Client: The target is sulfur reduction protein DsrE: MGIVISTNDAETAWNALRLANYSIAENDTVSIFLLGKGVELSNISNNEFDIKSELNDFIDKGGNILACGTCMRSRKMEGSKTCPISSLSDLYIMIRANEKILTF

The starting antibody Fv is: VH: QITLKESGPTLVKPTQTLTLTCSFSGFSFNNFSIGIGWIRQPPGKALEWLALIFFQDGKTHTTSLKTRLTISKDTSKNQVVLTMTNMDPVDTATYYCARTDLSKSSDDPDKEIWGQGTTVTVSS VL: ELVLTQPPSVSAAPGQKVTISCSGSSSKVEGLGFSWYQQLPGTAPKLLIYDNNKRASGIPDRFSGSKSGTSATLGITGLQTGDEADYYCGTFDLKDFQFVFGGGTELTVL

Computed backbone of the complex, before any changes:
């Protein structure tokens, strides 16, 4: 399963991560790609929508997450070991390698 | 340590279906770009790529043989299976499986690992 | 359909340098990563170079790769008799979503 997060809306991103964590629990392999506004994922957590908690759970369960390098640079953001910078070629491969792609 | 081993019949008759199994160990499918492919080499001839399956079930086959090839996986058995229909003497070759990672941004030290190969002869 | 063309054979003396070329039939290869494989007699192929110029684990630095335009090049310095093998280039064609090998080059060390 591949998930593209392109929004910085906290409720939408939180539900994308809830689905990702549920899918890993059902023995799916899940990859997340952060595109556009979605690269802000780690910065939009709040008390109502605890994105930080869901993201940490996803990483701890062995989920794979990548961020668009161009989108990060336009926001003066840096990648990390747990969310490394990637490219559109990796997104294209992810789309072709998965039978199911969901966008949020 | 990543290992791959091909198994199947060494002799098949023309028109029969060939079934080859790639048994693998030492890695997990935790990256979307990791897959297992099949390559063949007729005696004294060049390598010919046949097919690839990703852990997430995406598949691709060489265009010239697409109607004859099926690739599938059973992750519970750590196996990938290639079937090739309507075998002909020209399909006599050594068949290899290989694990590969297509991502340019992956820091995978085991970028691509091959099995030892299995020889299949197609003869009456 | 993408075709990769290699010279059928090359030769050089022990201790010298040799290059093996791999020419793509389409300008689309300019954005693709090339791989190089060594096949010693009677053995499975082994990855030498990936992503144009990156050495696989355990490959000595006398093996090098480069790419210019639609052509890739494998360089081997300090040739040894144990380097006699067939060498293949390959790339994953993103357009057709398939891997393509070159025709292979037989290296003779004289």
């Amino acid at each position: 399963m591949g998930i593209v997060i392109s929004t910085n809306d906290a409720e939408t991103a939180w539900n994308a991560l809830r689905l990702a964590n549920y899918s890993i629990a059902e023995n799916d392999t899940v990859s997340i790609f952060l595109l556009g506004k979605g690269v802000e994922l780690s910065n939009i957590s709040n008390n109502e929508f605890d994105i930080k908690s869901e993201l940490n759970d996803f990483i701890d369960k062995g989920g794979n997450i990548l961020a668009c390098g161009t989108c990060m640079r336009s926001r003066k953001m840096e990648g990390s070991k747990t969310c490394p910078i990637s490219s559109l070629s990796d997104l294209y491969i992810m789309i072709r390698a998965n039978e199911k792609i969901l966008t949020f | 340590q990543i290992t791959l081993k091909e198994s199947g019949p060494t002799l098949v008759k023309p028109t029969q279906t060939l079934t080859l199994t790639c048994s693998f160990s030492g890695f997990s499918f935790n990256n979307f770009s990791i897959g297992i492919g099949w390559i063949r080499q007729p005696p004294g001839k060049a390598l010919e790529w046949l097919a690839l399956i990703f852990f997430q079930d995406g598949k691709t086959h060489t265009t010239s043989l697409k109607t004859r090839l099926t690739i599938s996986k059973d992750t519970s058995k750590n196996q990938v299976v290639l079937t090739m229909t309507n075998m002909d003497p020209v399909d006599t070759a050594t068949y290899y499986c290989a694990r590969t990672d297509l991502s340019k941004s992956s820091d995978d030290p085991d970028k691509e690992i091959w099995g030892q190969g299995t020889t299949v002869t197609v003869s009456s | 359909e993408l075709v990769l063309t290699q010279p059928p054979s090359v030769s050089a003396a022990p201790g010298q340098k040799v290059t093996i070329s791999c020419s793509g039939s389409s300008s689309k290869v300019e954005g693709l990563g090339f791989s190089w494989y060594q096949q010693l007699p009677g053995t499975a192929p082994k990855l030498l170079i990936y992503d144009n110029n990156k050495r696989a684990s355990g490959i000595p630095d006398r093996f090098s790769g480069s790419k210019s335009g639609t052509s890739a090049t494998l360089g081997i310095t300090g040739l040894q008799t144990g380097d006699e093998a067939d060498y293949y280039c390959g790339t994953f064609d993103l357009k057709d979503f398939q891997f393509v090998f070159g025709g292979g080059t037989e290296l003779t060390v004289l």

Consultant: All structures and binding outcomes here are computed predictions, not laboratory measurements.

Client: Numbering each chain sequentially, with H: for heavy, L: for light and no prefix for the target, are H:L102I and L:F97I together tolerated without loss of affinity?

Consultant: No, predicted affinity falls. In the starting design, our template, H:L102 in CDR-H3 rests against I93 and L:F97 in CDR-L3 against R96, both on a target helix. Isoleucine branches closer to the backbone and has no flat ring, so it may fit less well. The variant cannot be placed reliably, and neither change can be blamed alone.

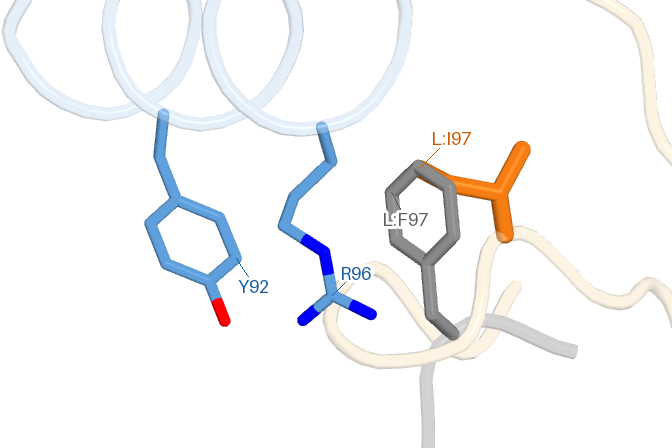
L:F97I beside Y92 and R96, with the old side chain gray, the new one orange and target residues blue. Throughout, dashed lines are the polar contacts of just the one model drawn; the discussion ignores those that don't recur across predictions.

Client: What does H:D57N do to complex formation?

Consultant: Complex formation is predicted to be favoured. H:D57 in CDR-H2 puts a negative charge next to E99, an acidic residue in a target loop. Asparagine is similar in size and keeps the contact without the charge, which plausibly eases repulsion in this setting. Although H:L102 loses its contact with I93, this design becomes the template.

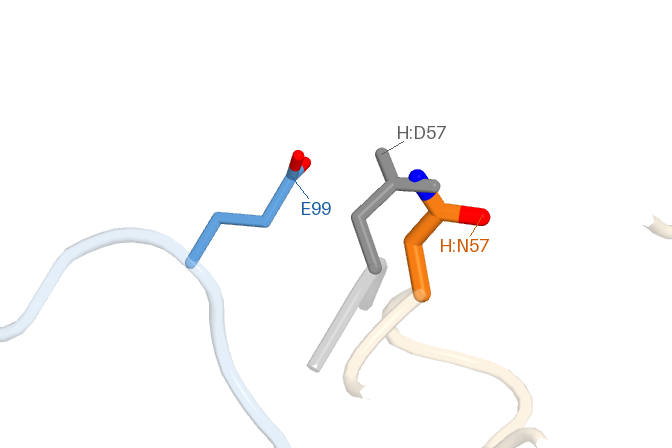
H:D57N beside the target's E99.

Client: Which way does binding move with L:F97Q?

Consultant: Downward: predicted binding deteriorates. The phenylalanine lies against R96, and an aromatic face generally suits arginine's long chain and flat, charged tip. Flexible, polar glutamine probably cannot replace that surface, though its own contacts are uncertain. The template keeps L:F97.

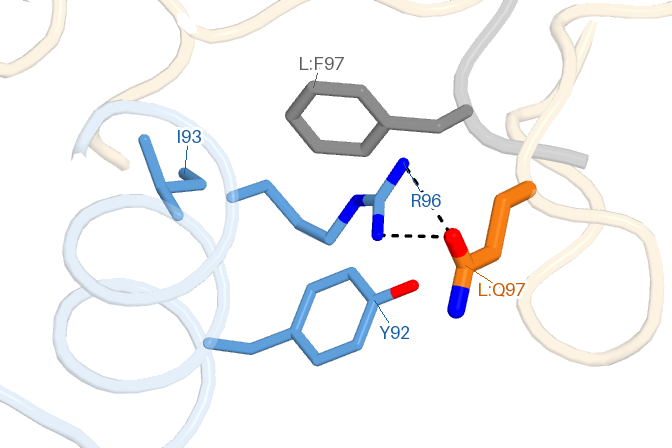
L:F97Q with the target's Y92, I93 and R96.

Client: Is the design with H:F32M and L:L94Y a poorer binder than the template?

Consultant: Yes, it is predicted to be poorer. H:F32 in CDR-H1 nestles between strand residues S31 and L66 and helix residues D90, I93 and M94, while L:L94 in CDR-L3 meets I93. Methionine may fill that largely hydrophobic site less well, or tyrosine may crowd the helix. No dependable pose emerges, the two effects cannot be separated, and neither change is kept.

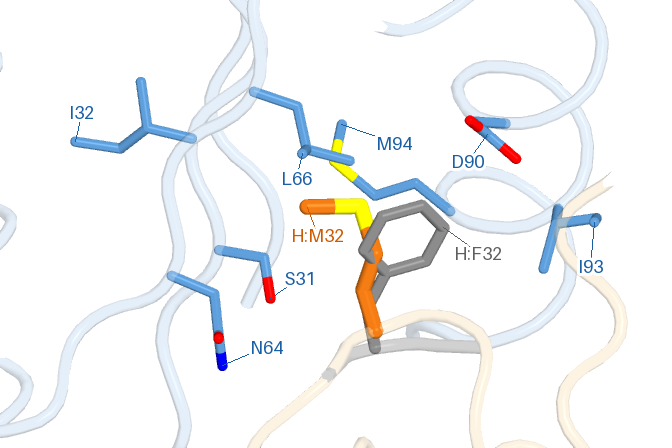
H:F32M among target residues including S31, L66, D90, I93 and M94.

Client: Are H:T100S and H:P109T tolerated together?

Consultant: Yes, with predicted affinity about unchanged. One removes a methyl group and the other frees the backbone from proline's ring, but neither CDR-H3 position makes lasting contact with the target before or after. That may be why they matter little. The template stays as it is.

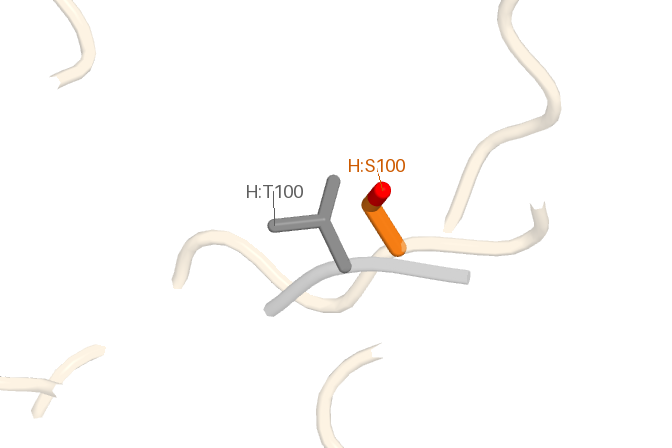
H:T100S, with no target residue near enough to be drawn.

Client: What is expected for complex formation with H:F54R and L:L94I?

Consultant: It is predicted to be strongly disfavoured. In the template, H:F54 in CDR-H2 covers I93 and A97, and L:L94 also leans on I93. Arginine brings a charge to this nonpolar patch, while isoleucine reshapes the light chain's contribution. Either could hurt, and the variant has no trustworthy placement to show how. Both are dropped.

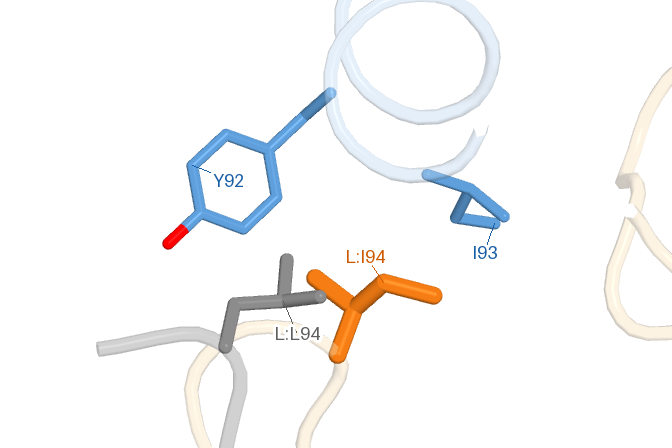
L:L94I beside the target's Y92 and I93.

Client: In which direction does H:F54T alone take binding?

Consultant: Sharply downward, in the prediction. Threonine is much smaller and more polar than phenylalanine, so it probably leaves I93 and A97 poorly covered, although the new arrangement is uncertain. Replacing this ring is enough by itself for a large computed loss, and H:F54 stays.

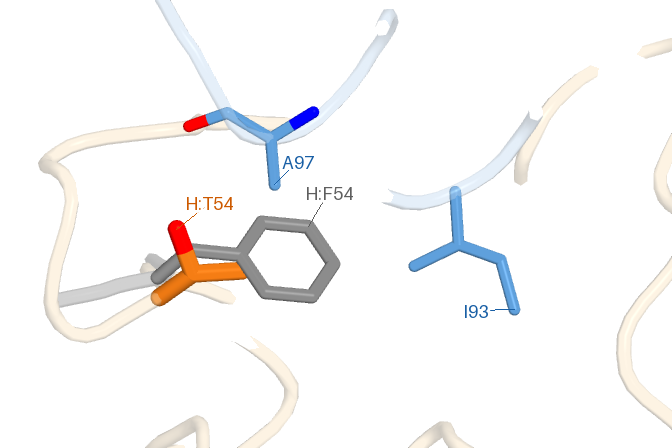
H:F54T laid onto the template's pose, beside I93 and A97.

Client: Does combining H:N31Y and H:G58D make a poorer binder?

Consultant: Yes, a far poorer one is predicted. H:N31 in CDR-H1 only grazes N64, whereas H:G58 in CDR-H2 forms a backbone-to-backbone hydrogen bond with A97. Giving glycine a charged side chain could disturb that close approach, but the bulky tyrosine could also contribute. The variant's contacts are unresolved, and the template is unchanged.

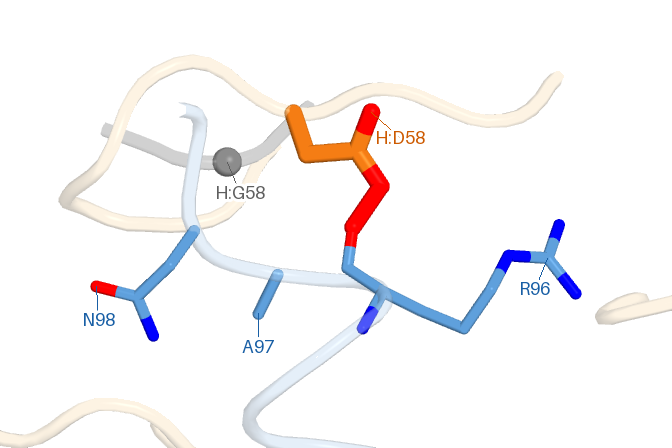
H:G58D with the target's R96, A97 and N98.

Client: Is L:F97A tolerated without losing affinity?

Consultant: No, modelled affinity drops. Alanine hardly reaches R96, where the ring makes real contact. Elsewhere H:F54 picks up R96 and H:L102 regains I93, while H:F55 loses T29. Together with the glutamine result, this suggests that R96 is better served by a broad aromatic surface at L:97. The change is not kept.

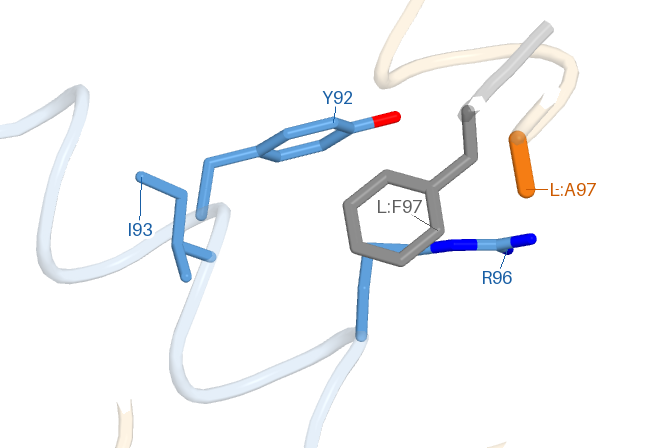
L:F97A with the target's Y92, I93 and R96.

Client: How do H:F55P and L:D96L together affect complex formation?

Consultant: They are predicted to favour it. H:F55 in CDR-H2 sits against the strand residue T29, which proline only brushes. L:D96 in CDR-L3 has no consistent target contact, and leucine there lightly touches R96. Around them, H:Q56 gains a hydrogen bond to S31, L:L32 in CDR-L1 settles against I93, and L:L94 trades its I93 contact for a backbone hydrogen bond to R96.

Since the new side chains touch so little, the benefit may come from how the loops sit, though neither change can be credited separately. Both enter the template.

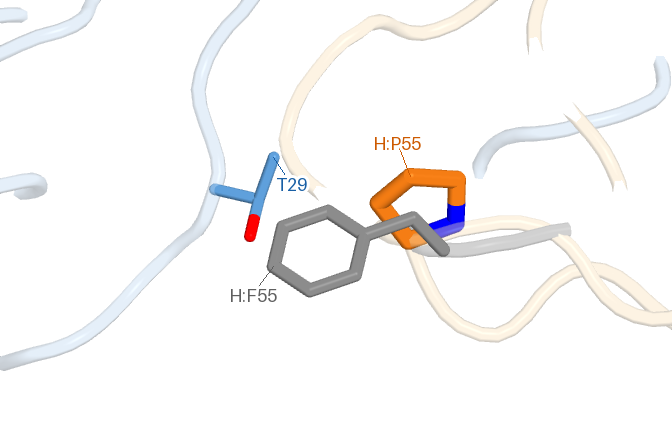
H:F55P beside the target's T29.

Client: Does binding go up or down with H:F32L?

Consultant: Down: it is predicted to weaken. Leucine still meets S31, L66 and M94, but loses D90 and I93, and a backbone hydrogen bond to N64 gives way to simple packing. Being hydrophobic seems insufficient here, as the larger ring apparently spans the gap from strands to helix better. The template keeps H:F32.

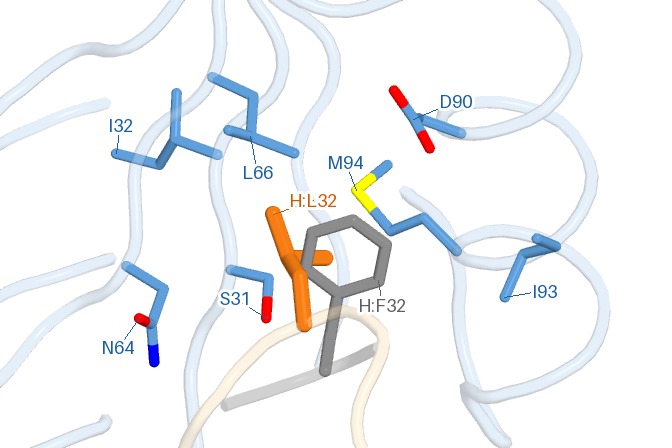
H:F32L among target residues including S31, N64, L66, D90, I93 and M94.

Client: Is the H:Q56G design a poorer binder than the template?

Consultant: No, it is predicted to be a better one. This CDR-H2 glutamine contacts T29 and N98 and hydrogen-bonds to S31. Glycine gives those up and bonds through its backbone to the backbone of E99. The H:P55 backbone also gains a hydrogen bond to T29, and H:N30 gains one to the backbone of G62. Glycine's small size and flexibility plausibly let the loop lie closer to the target. This design becomes the template.

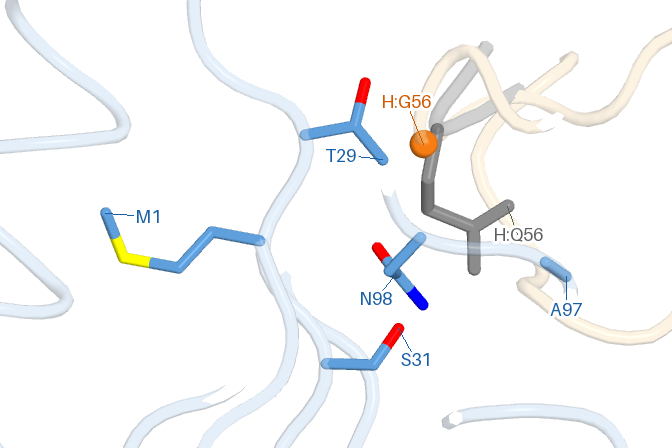
H:Q56G with the target's M1, T29, S31, A97 and N98.

Client: Can the template take H:N31P without losing affinity?

Consultant: Yes, expected affinity is about the same. Proline, like asparagine, only skims the strand residue N64. Neighbouring H:N30 gains hydrogen bonds to N64 through its backbone and side chain, but the contacts do not explain why this brings no clear benefit. The change is not carried forward.

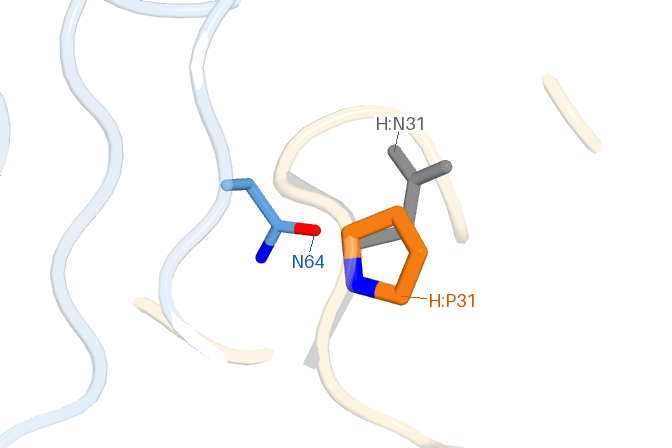
H:N31P beside the target's N64.

Client: What is the outlook for complex formation with H:N30T?

Consultant: It is predicted to be essentially unaffected. The CDR-H1 asparagine hydrogen-bonds to the backbone of G62 in a target loop, while threonine makes only glancing contact with T29. That bond therefore seems dispensable, perhaps because water can replace it. The template retains H:N30.

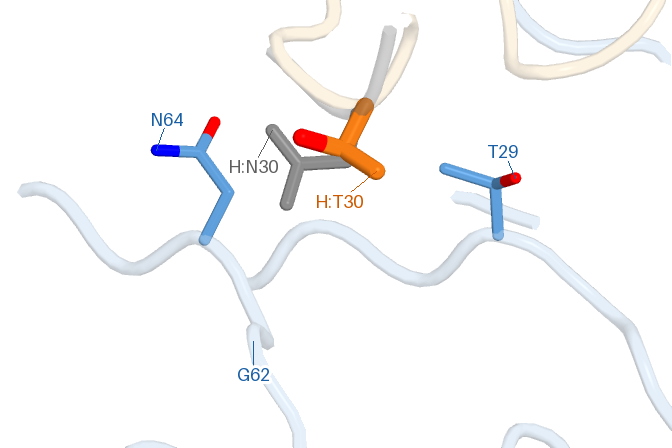
H:N30T with the target's T29, G62 and N64.

Client: Which way, if any, does H:N57D shift binding?

Consultant: No clear shift is predicted. Asparagine lies against E99 and hydrogen-bonds to it, while aspartate loses those contacts and again brings like charges together. The contacts do not account for this tolerance. The earlier advantage of asparagine may depend on the surrounding loop, which now carries H:P55 and H:G56. The template keeps H:N57.

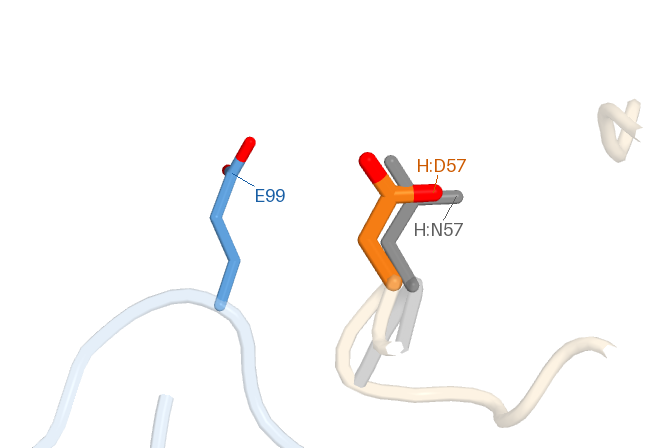
H:N57D beside the target's E99.

Client: Which design is best overall?

Consultant: The one carrying H:F55P, H:Q56G, H:D57N and L:D96L. It is predicted to bind far better than the start, with moderate confidence in the modelled interface. Its sequence is: VH: QITLKESGPTLVKPTQTLTLTCSFSGFSFNNFSIGIGWIRQPPGKALEWLALIFPGNGKTHTTSLKTRLTISKDTSKNQVVLTMTNMDPVDTATYYCARTDLSKSSDDPDKEIWGQGTTVTVSS VL: ELVLTQPPSVSAAPGQKVTISCSGSSSKVEGLGFSWYQQLPGTAPKLLIYDNNKRASGIPDRFSGSKSGTSATLGITGLQTGDEADYYCGTFDLKLFQFVFGGGTELTVL

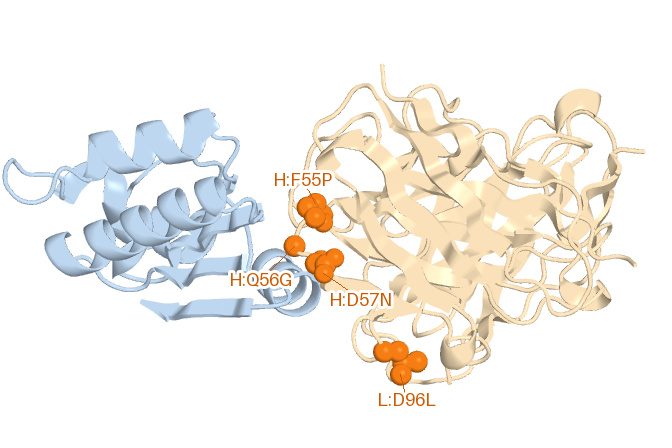
The whole final complex, with the target pale blue, the binder pale orange and side chains that differ from the start as orange spheres.

Client: What does this target want from a binder?

Consultant: The predictions favour aromatic rings along its helix: H:F32 between L66, I93 and M94, H:F54 over A97, and L:F97 against R96. Leucines add nonpolar cover, with H:L102 and L:L32 on I93 and L:L94 on Y92. H:S103 and H:S105 hydrogen-bond to D90, though no change tests them.

They also favour a CDR-H2 that bonds through its backbone to T29, E99 and A97, with proline at H:55 and glycines at H:56 and H:58. The evidence for H:P55, H:G58 and the light chain's L:L96 comes only from paired changes. Neutral asparagine at H:57 suits E99, although its advantage fades in the final loop, and H:30, H:31, H:100 and H:109 allow some variation. Above all, the predictions argue against trading the rings at H:32, H:54 and L:97 for smaller or polar side chains.